User: What surface does my minibinder cover on this Microbacteriaceae nucleotidyltransferase?

Target: MSISYTAEAVTLWVDDDVPSRMVWNGRRWRVSDMPTPLEDLAWSRVTHPPMIRGWRFQATNELGVSFVFDVIWSVSDREWSLVRVYD

Starting binder: SEEERRRERRRLLEAAAEIVEELVRRGEGPLSEEESEEISRRRNRIFQRLSPLLDEDSFFEIVELLREIVENPERRRELAEEFRRLVEELKR

This is the structural model for those sequences.
């Protein structure tokens, strides 16, 4: 498992307040697990979770490749930003 | 407004075509890491803003064709002509 850190804009579709699809690296990714708010994950790992609007989810592309992604909402840029990829 | 949305759509489609045409002008040689990152950032920002302005099938056609252009330098000129045609169709 590798962790890559990035700060790049992605296109994210949110259905019923939950991520469902993403475009990243020129490919379509279908969310393939139950996304977890990053606030919830921060709670499990630290004592002062950040109040950041974000998600961790697994997504699978058309080639059957799956990674886990951390995305956050950038207030300043008004966009979803991919901050970590776990392959 | 609807008119502002159409103008923005056309602007973003043209910006995407300009990326492709820059790639053609650079030829088939490898891009530096810095060049690749700059192109990727421009593409991602365009895609994020363009997606709500196109129907889903049209948007993904743009996404997929641009990826093919990046990944196939030997066919880049041919694919770029196709990309420009698609952009002009969607700008109408």
């Amino acid at each position: 498992m590798s962790i890559s850190y990035t700060a790049e804009a992605v296109t994210l579709w949110v259905d019923d307040d939950v991520p469902s699809r993403m475009v990243w690296n020129g490919r379509r990714w279908r969310v393939s697990d139950m996304p977890t708010p990053l606030e919830d994950l921060a709670w499990s790992r630290v004592t002062h979770p950040p109040m950041i609007r974000g998600w961790r989810f697994q997504a699978t592309n058309e080639l059957g490749v799956s990674f886990v992604f951390d995305v956050i909402w950038s207030v300043s840029d008004r966009e979803w930003s991919l901050v970590r990829v776990y392959d | 407004s609807e008119e502002e949305r159409r103008r923005e759509r056309r602007r973003l489609l043209e910006a995407a075509a300009e990326i492709v045409e820059e790639l053609v002008r650079r030829g088939e040689g490898p891009l530096s890491e810095e060049e690749s990152e700059e192109i990727s950032r421009r593409r991602n920002r365009i895609f994020q803003r363009l997606s709500p302005l196109l129907d889903e099938d049209s948007f993904f056609e743009i996404v997929e064709l641009l990826r093919e252009i990046v990944e196939n330098p030997e066919r880049r000129r041919e694919l770029a002509e196709e990309f420009r045609r698609l952009v002009e169709e969607l700008k109408r």

Expert: Its second and third helices lie across strands and loops, covering a hydrophobic patch at target W13 and V23, bordered by target R21, R27 and R28. The structures and binding effects discussed here are computed, presumably reasonable guesses rather than measurements.

User: Does E56D/V63E in the binder weaken binding?

Expert: Yes, predicted binding falls sharply. In the parent, E56 forms a salt bridge with target R21, and V63 rests against target V23. The variant has no reliable placement. Shortening the acid or putting charge beside a hydrophobic residue could each be responsible.

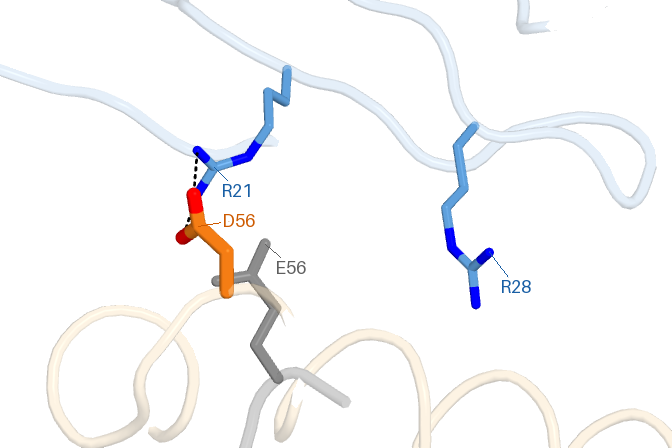
E56D near target R21 and R28, with the old side chain gray, the new orange and target residues blue. These views use one predicted model apiece and draw its polar contacts as dashes; some don't hold up in repeat predictions, and the text doesn't count them.

User: Is the Q48A variant a weaker or stronger partner for the target?

Expert: Stronger, the prediction suggests, so it becomes the parent. Alanine gives up glutamine's hydrogen bonds to target E79 and W80 but keeps the backbone bond to target T11. Binder R49 gains a bond to the target's D77 backbone. A small residue may let the helix settle better.

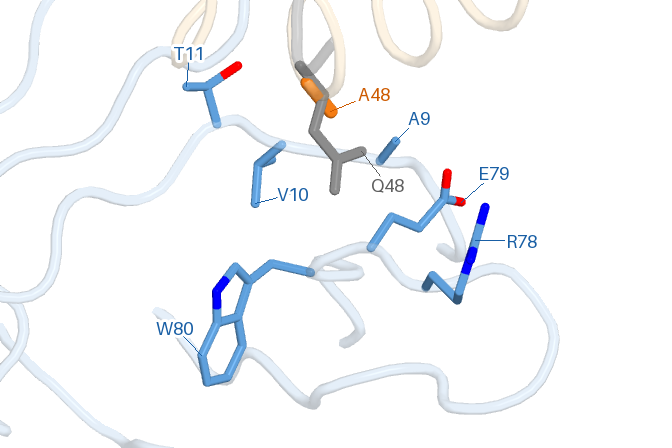
Q48A near target T11, E79 and W80.

User: Is the F47Y/F60W variant a stronger binder?

Expert: No, it's predicted to be much weaker. Position 47 trades its backbone bond to target T11 for contact with target V23. Binder W60 touches the same residues as phenylalanine, but binder E64 loses its salt bridge to target R28. Added bulk may shift the helices, though neither mutation is isolated.

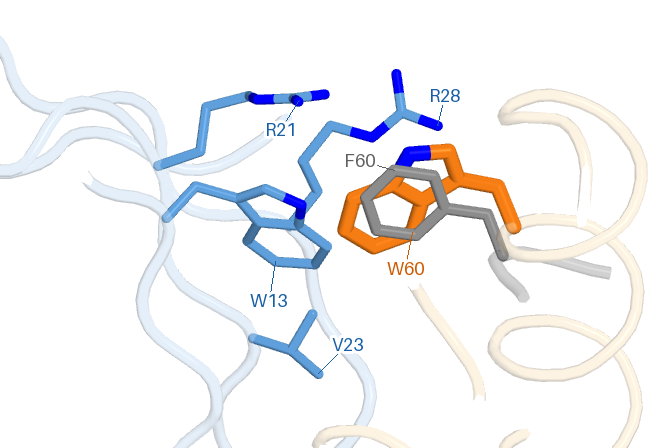
F60W near target W13, V23 and R28.

User: Is R49K/S51Y something I'd regret ordering, binding-wise?

Expert: Probably; modelled binding gets far worse, with no dependable pose. The parent's R49 engages target D77 and E79, while its S51 grazes target T11 and W13. Lysine may not replace those bonds, or tyrosine may not fit.

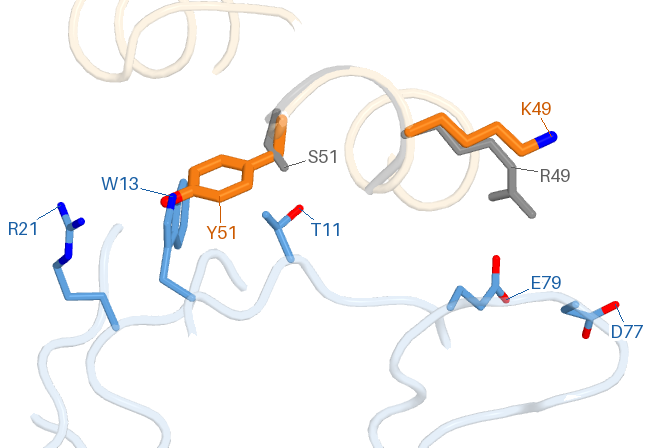
R49K/S51Y overlaid on the parent's pose, near target T11, W13, D77 and E79.

User: Is the effect of V63I/E71G on affinity positive, negative, or null?

Expert: Strongly negative, as computed, and the placement becomes uncertain. Binder V63 sits against target V23 and G26, where isoleucine might crowd. Glycine removes an acid near target R27 and could also loosen the helix.

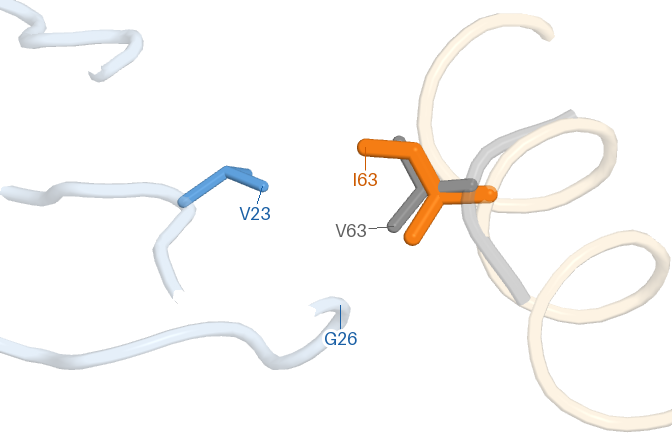
V63I overlaid on the parent's pose, near target V23 and G26.

User: Thinking about E64Q for the binder. Worth it?

Expert: Probably not; binding is predicted to fall steeply. The salt bridge to target R28 disappears, and glutamine finds no lasting contact. Since the two side chains are similar in size, the negative charge seems to matter.

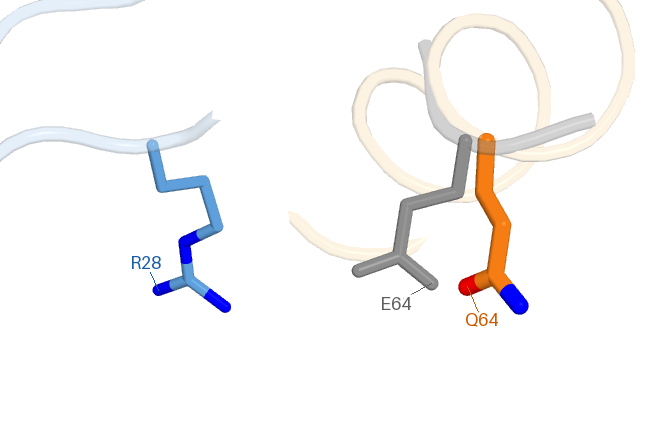
E64Q near target R28.

User: Does R67K weaken binding?

Expert: Yes, it's expected to. Arginine lies against target G26 and R27 and hydrogen-bonds to that glycine's backbone. Lysine loses the packing and the bond, and its new salt bridge to target E62 apparently doesn't compensate.

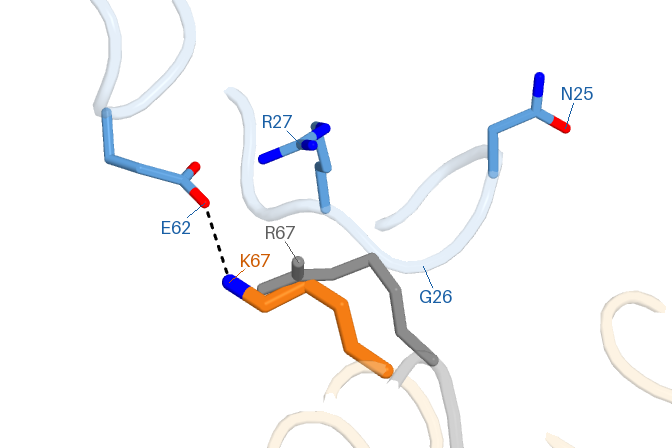
R67K near target G26, R27 and E62.

User: Is F60T/E71R a weaker or stronger partner?

Expert: Much weaker in the prediction, with no settled pose. Threonine removes the ring nestled among target W13, V23 and R28, while arginine puts positive charge near target R27. Either could hurt.

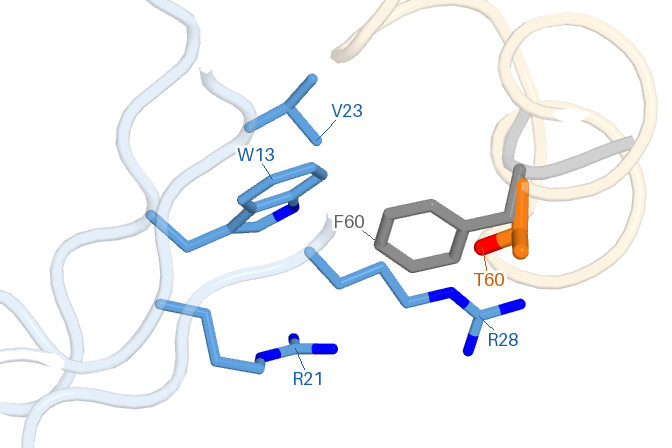
F60T overlaid on the parent's pose, near target W13, V23 and R28.

User: Is A48W/F60Q a stronger binder?

Expert: No, it's modelled as far weaker and cannot be placed confidently. Tryptophan may crowd the backbone contact with target T11, and glutamine replaces an aromatic ring with a polar group on the hydrophobic patch. This trial cannot separate the two.

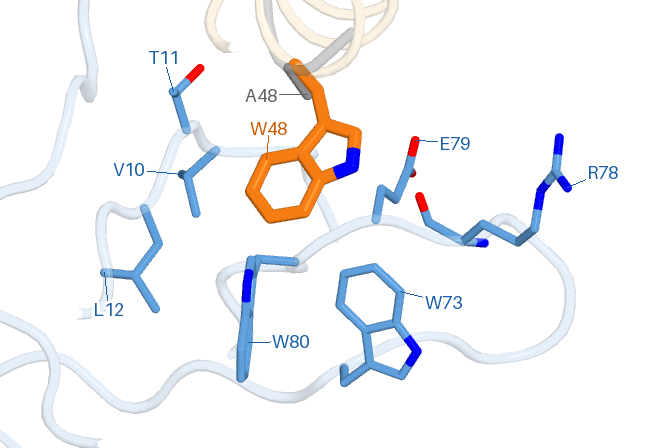
A48W overlaid on the parent's pose, near target T11, E79 and W80.

User: Would I regret ordering R43K?

Expert: Probably; predicted binding gets worse. Arginine only brushes target N25, and lysine only brushes target G26, so the contacts don't explain the loss.

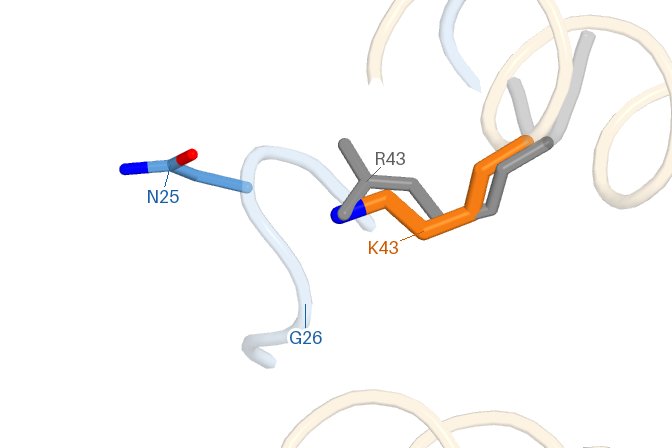
R43K near target N25 and G26.

User: Is the effect of F47Y/E64D positive, negative, or null?

Expert: Positive for predicted affinity, making this the new parent. Tyrosine keeps the backbone bond to target T11 and adds packing against target V23. The shorter acid still pairs with target R28, and binder N44 gains hydrogen bonds to target N25. Neither mutation earns sole credit, but tyrosine's acceptance here casts suspicion on F60W in the earlier pair.

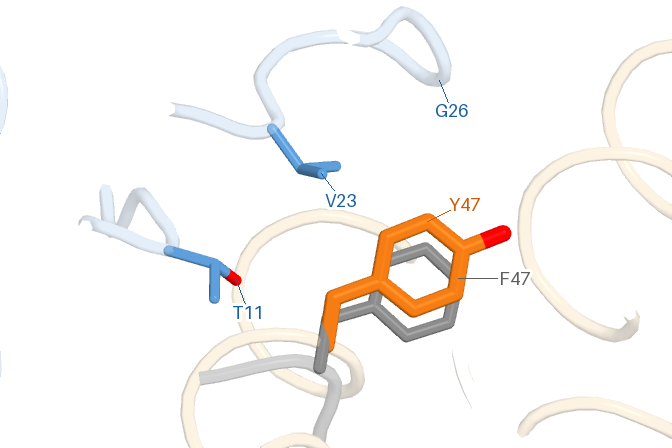
F47Y near target T11, V23 and G26.

User: Thinking about Y47F/D64V. Worth it?

Expert: Probably not; a large drop in binding is predicted. The binder adopts a different pose, with F47 against target Y5 and V64 against target L38, W43 and I52. The previous parent also has phenylalanine at 47, so losing the acid that pairs with target R28 is the likelier cause.

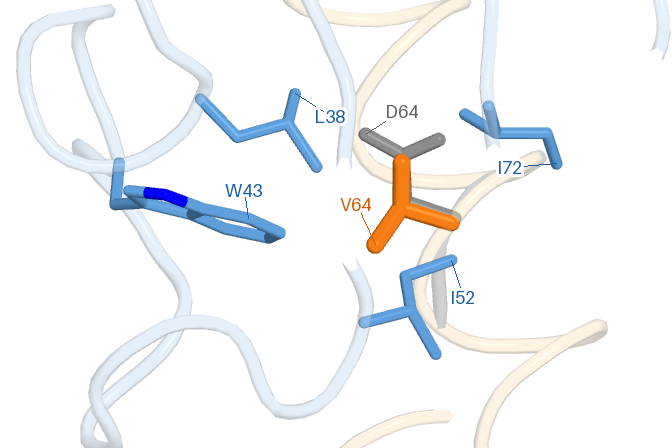
D64V near target L38, W43 and I52, with the parent overlaid on the new pose.

User: Does N44R weaken binding?

Expert: Yes, severely, according to the prediction. Asparagine hydrogen-bonds to both the backbone and side chain of target N25. The variant has no trustworthy pose, perhaps because long, charged arginine cannot fit against that loop.

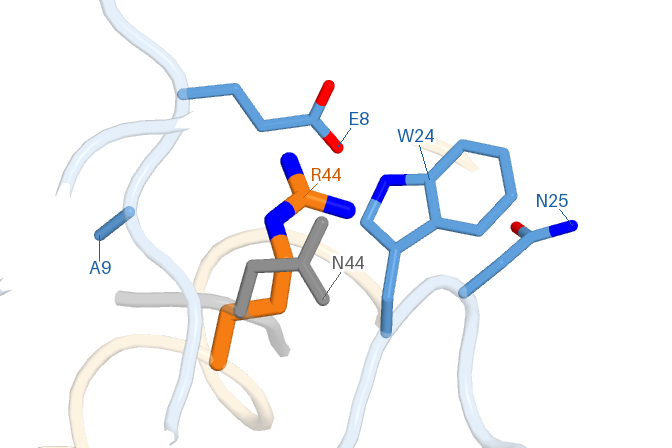
N44R near target E8, A9 and N25.

User: Is V63S a weaker or stronger partner?

Expert: Far weaker, as modelled. Valine packs against target V23 and G26, whereas serine merely skims the glycine. Binder N44 also loses its bonds to target N25. Despite new contacts elsewhere, a small polar residue seems a poor substitute on this nonpolar spot.

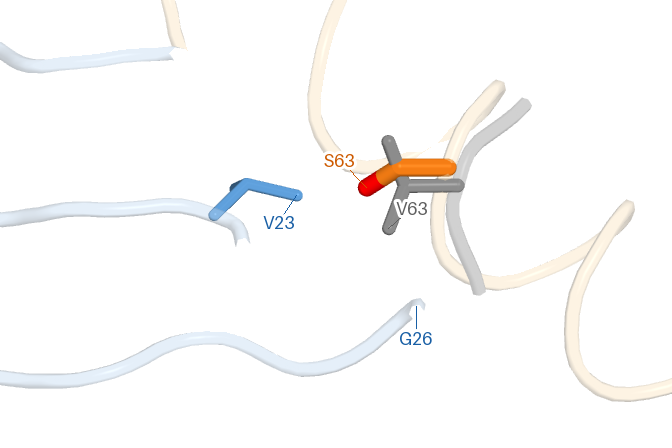
V63S near target V23 and G26.

User: Is E71K a stronger binder?

Expert: No, it's expected to be much weaker, and no clear pose emerges. The parent's E71 forms a salt bridge with target R27, so reversing the charge plausibly turns attraction into repulsion.

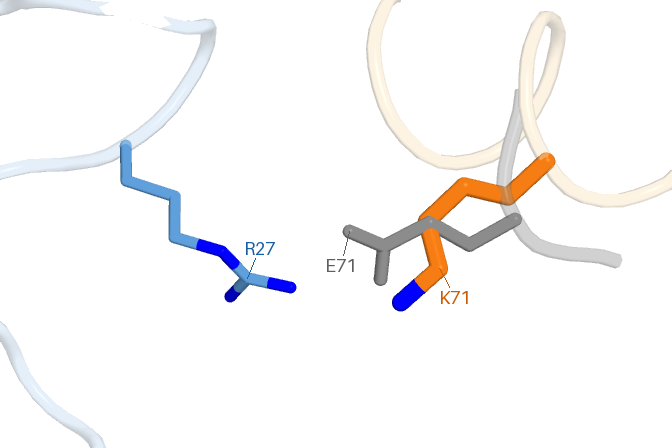
E71K near target R27.

User: Is R45K something I'd regret ordering?

Expert: Not really; predicted binding is about unchanged, and the parent stays. Arginine hardly reaches target A9, while lysine forms a salt bridge with target E79. Lost packing by binder F60 and V63 may offset that gain.

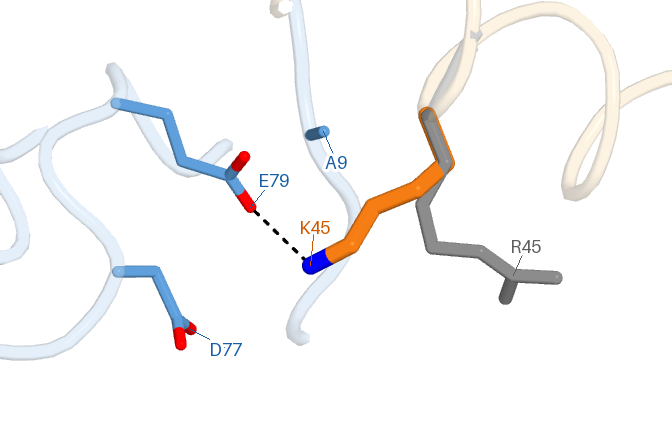
R45K near target A9 and E79.

User: Is A48L positive, negative, or null for affinity?

Expert: Negative, by prediction. Leucine adds contact with target A9 and V10, but binder positions 47 and 48 lose their backbone bonds to target T11, and binder N44 releases target N25. As with glutamine, the larger side chain may keep the helix from seating well.

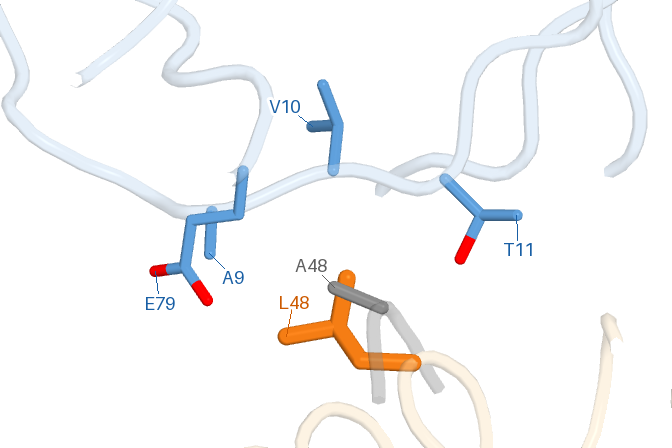
A48L near target A9, V10 and T11.

User: Thinking about N44V/R67Q. Worth it?

Expert: Probably not; computed binding falls greatly, leaving no credible pose. Valine cannot make asparagine's side-chain hydrogen bonds to target N25, and glutamine may not match arginine's reach to target G26 and R27. Both mutations face the same loop, and either could be responsible.

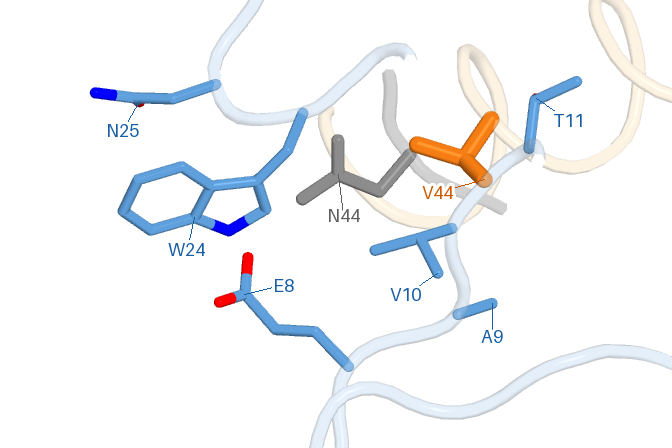
N44V near target A9, W24 and N25.

User: Does Y47H weaken binding?

Expert: No, it's predicted to strengthen it, and the mutation is kept. Histidine retains the backbone bond to target T11 and gives up packing against target V23, while binder R43 comes to rest on target N25. The smaller ring may let the helix approach that loop, though the contacts leave the cause uncertain.

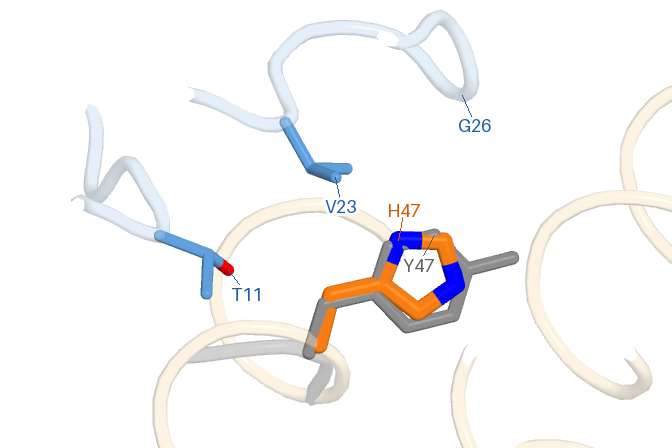
Y47H near target T11, V23 and G26.

User: Which design comes out best overall?

Expert: The one carrying F47H/Q48A/E64D relative to the start. It is predicted to bind far better, with a confidently modelled interface.

Final binder: SEEERRRERRRLLEAAAEIVEELVRRGEGPLSEEESEEISRRRNRIHARLSPLLDEDSFFEIVDLLREIVENPERRRELAEEFRRLVEELKR

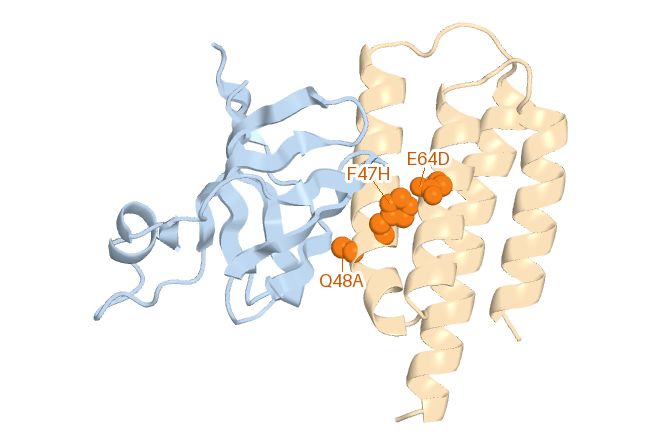
The final complex, with the target pale blue, the binder pale orange and the F47H/Q48A/E64D side chains as orange spheres.

User: So what does this target want from a binder?

Expert: On the binder's third helix, the predictions favor a hydrophobic center: F59 and F60 against target W13, and compact V63 against target V23 and G26. Around it they favor acids, with binder E56, D64 and E71 meeting target R21, R28 and R27 respectively. Binder R67 bonds to the target's G26 backbone and fares better than lysine.

On the second helix, they favor histidine at 47 and small alanine at 48, both making backbone bonds to target T11. Binder R43 and N44 hold the loop at target N25, and binder R49 pairs with target E79. Position 45 accepts lysine or arginine.

They argue against larger residues at binder position 48, arginine at 44, lysine at 43, serine at 63, removing the charge at 64 and reversing it at 71. Replacing binder R49, E56 or F60 also looks risky, although that evidence comes only from paired mutations.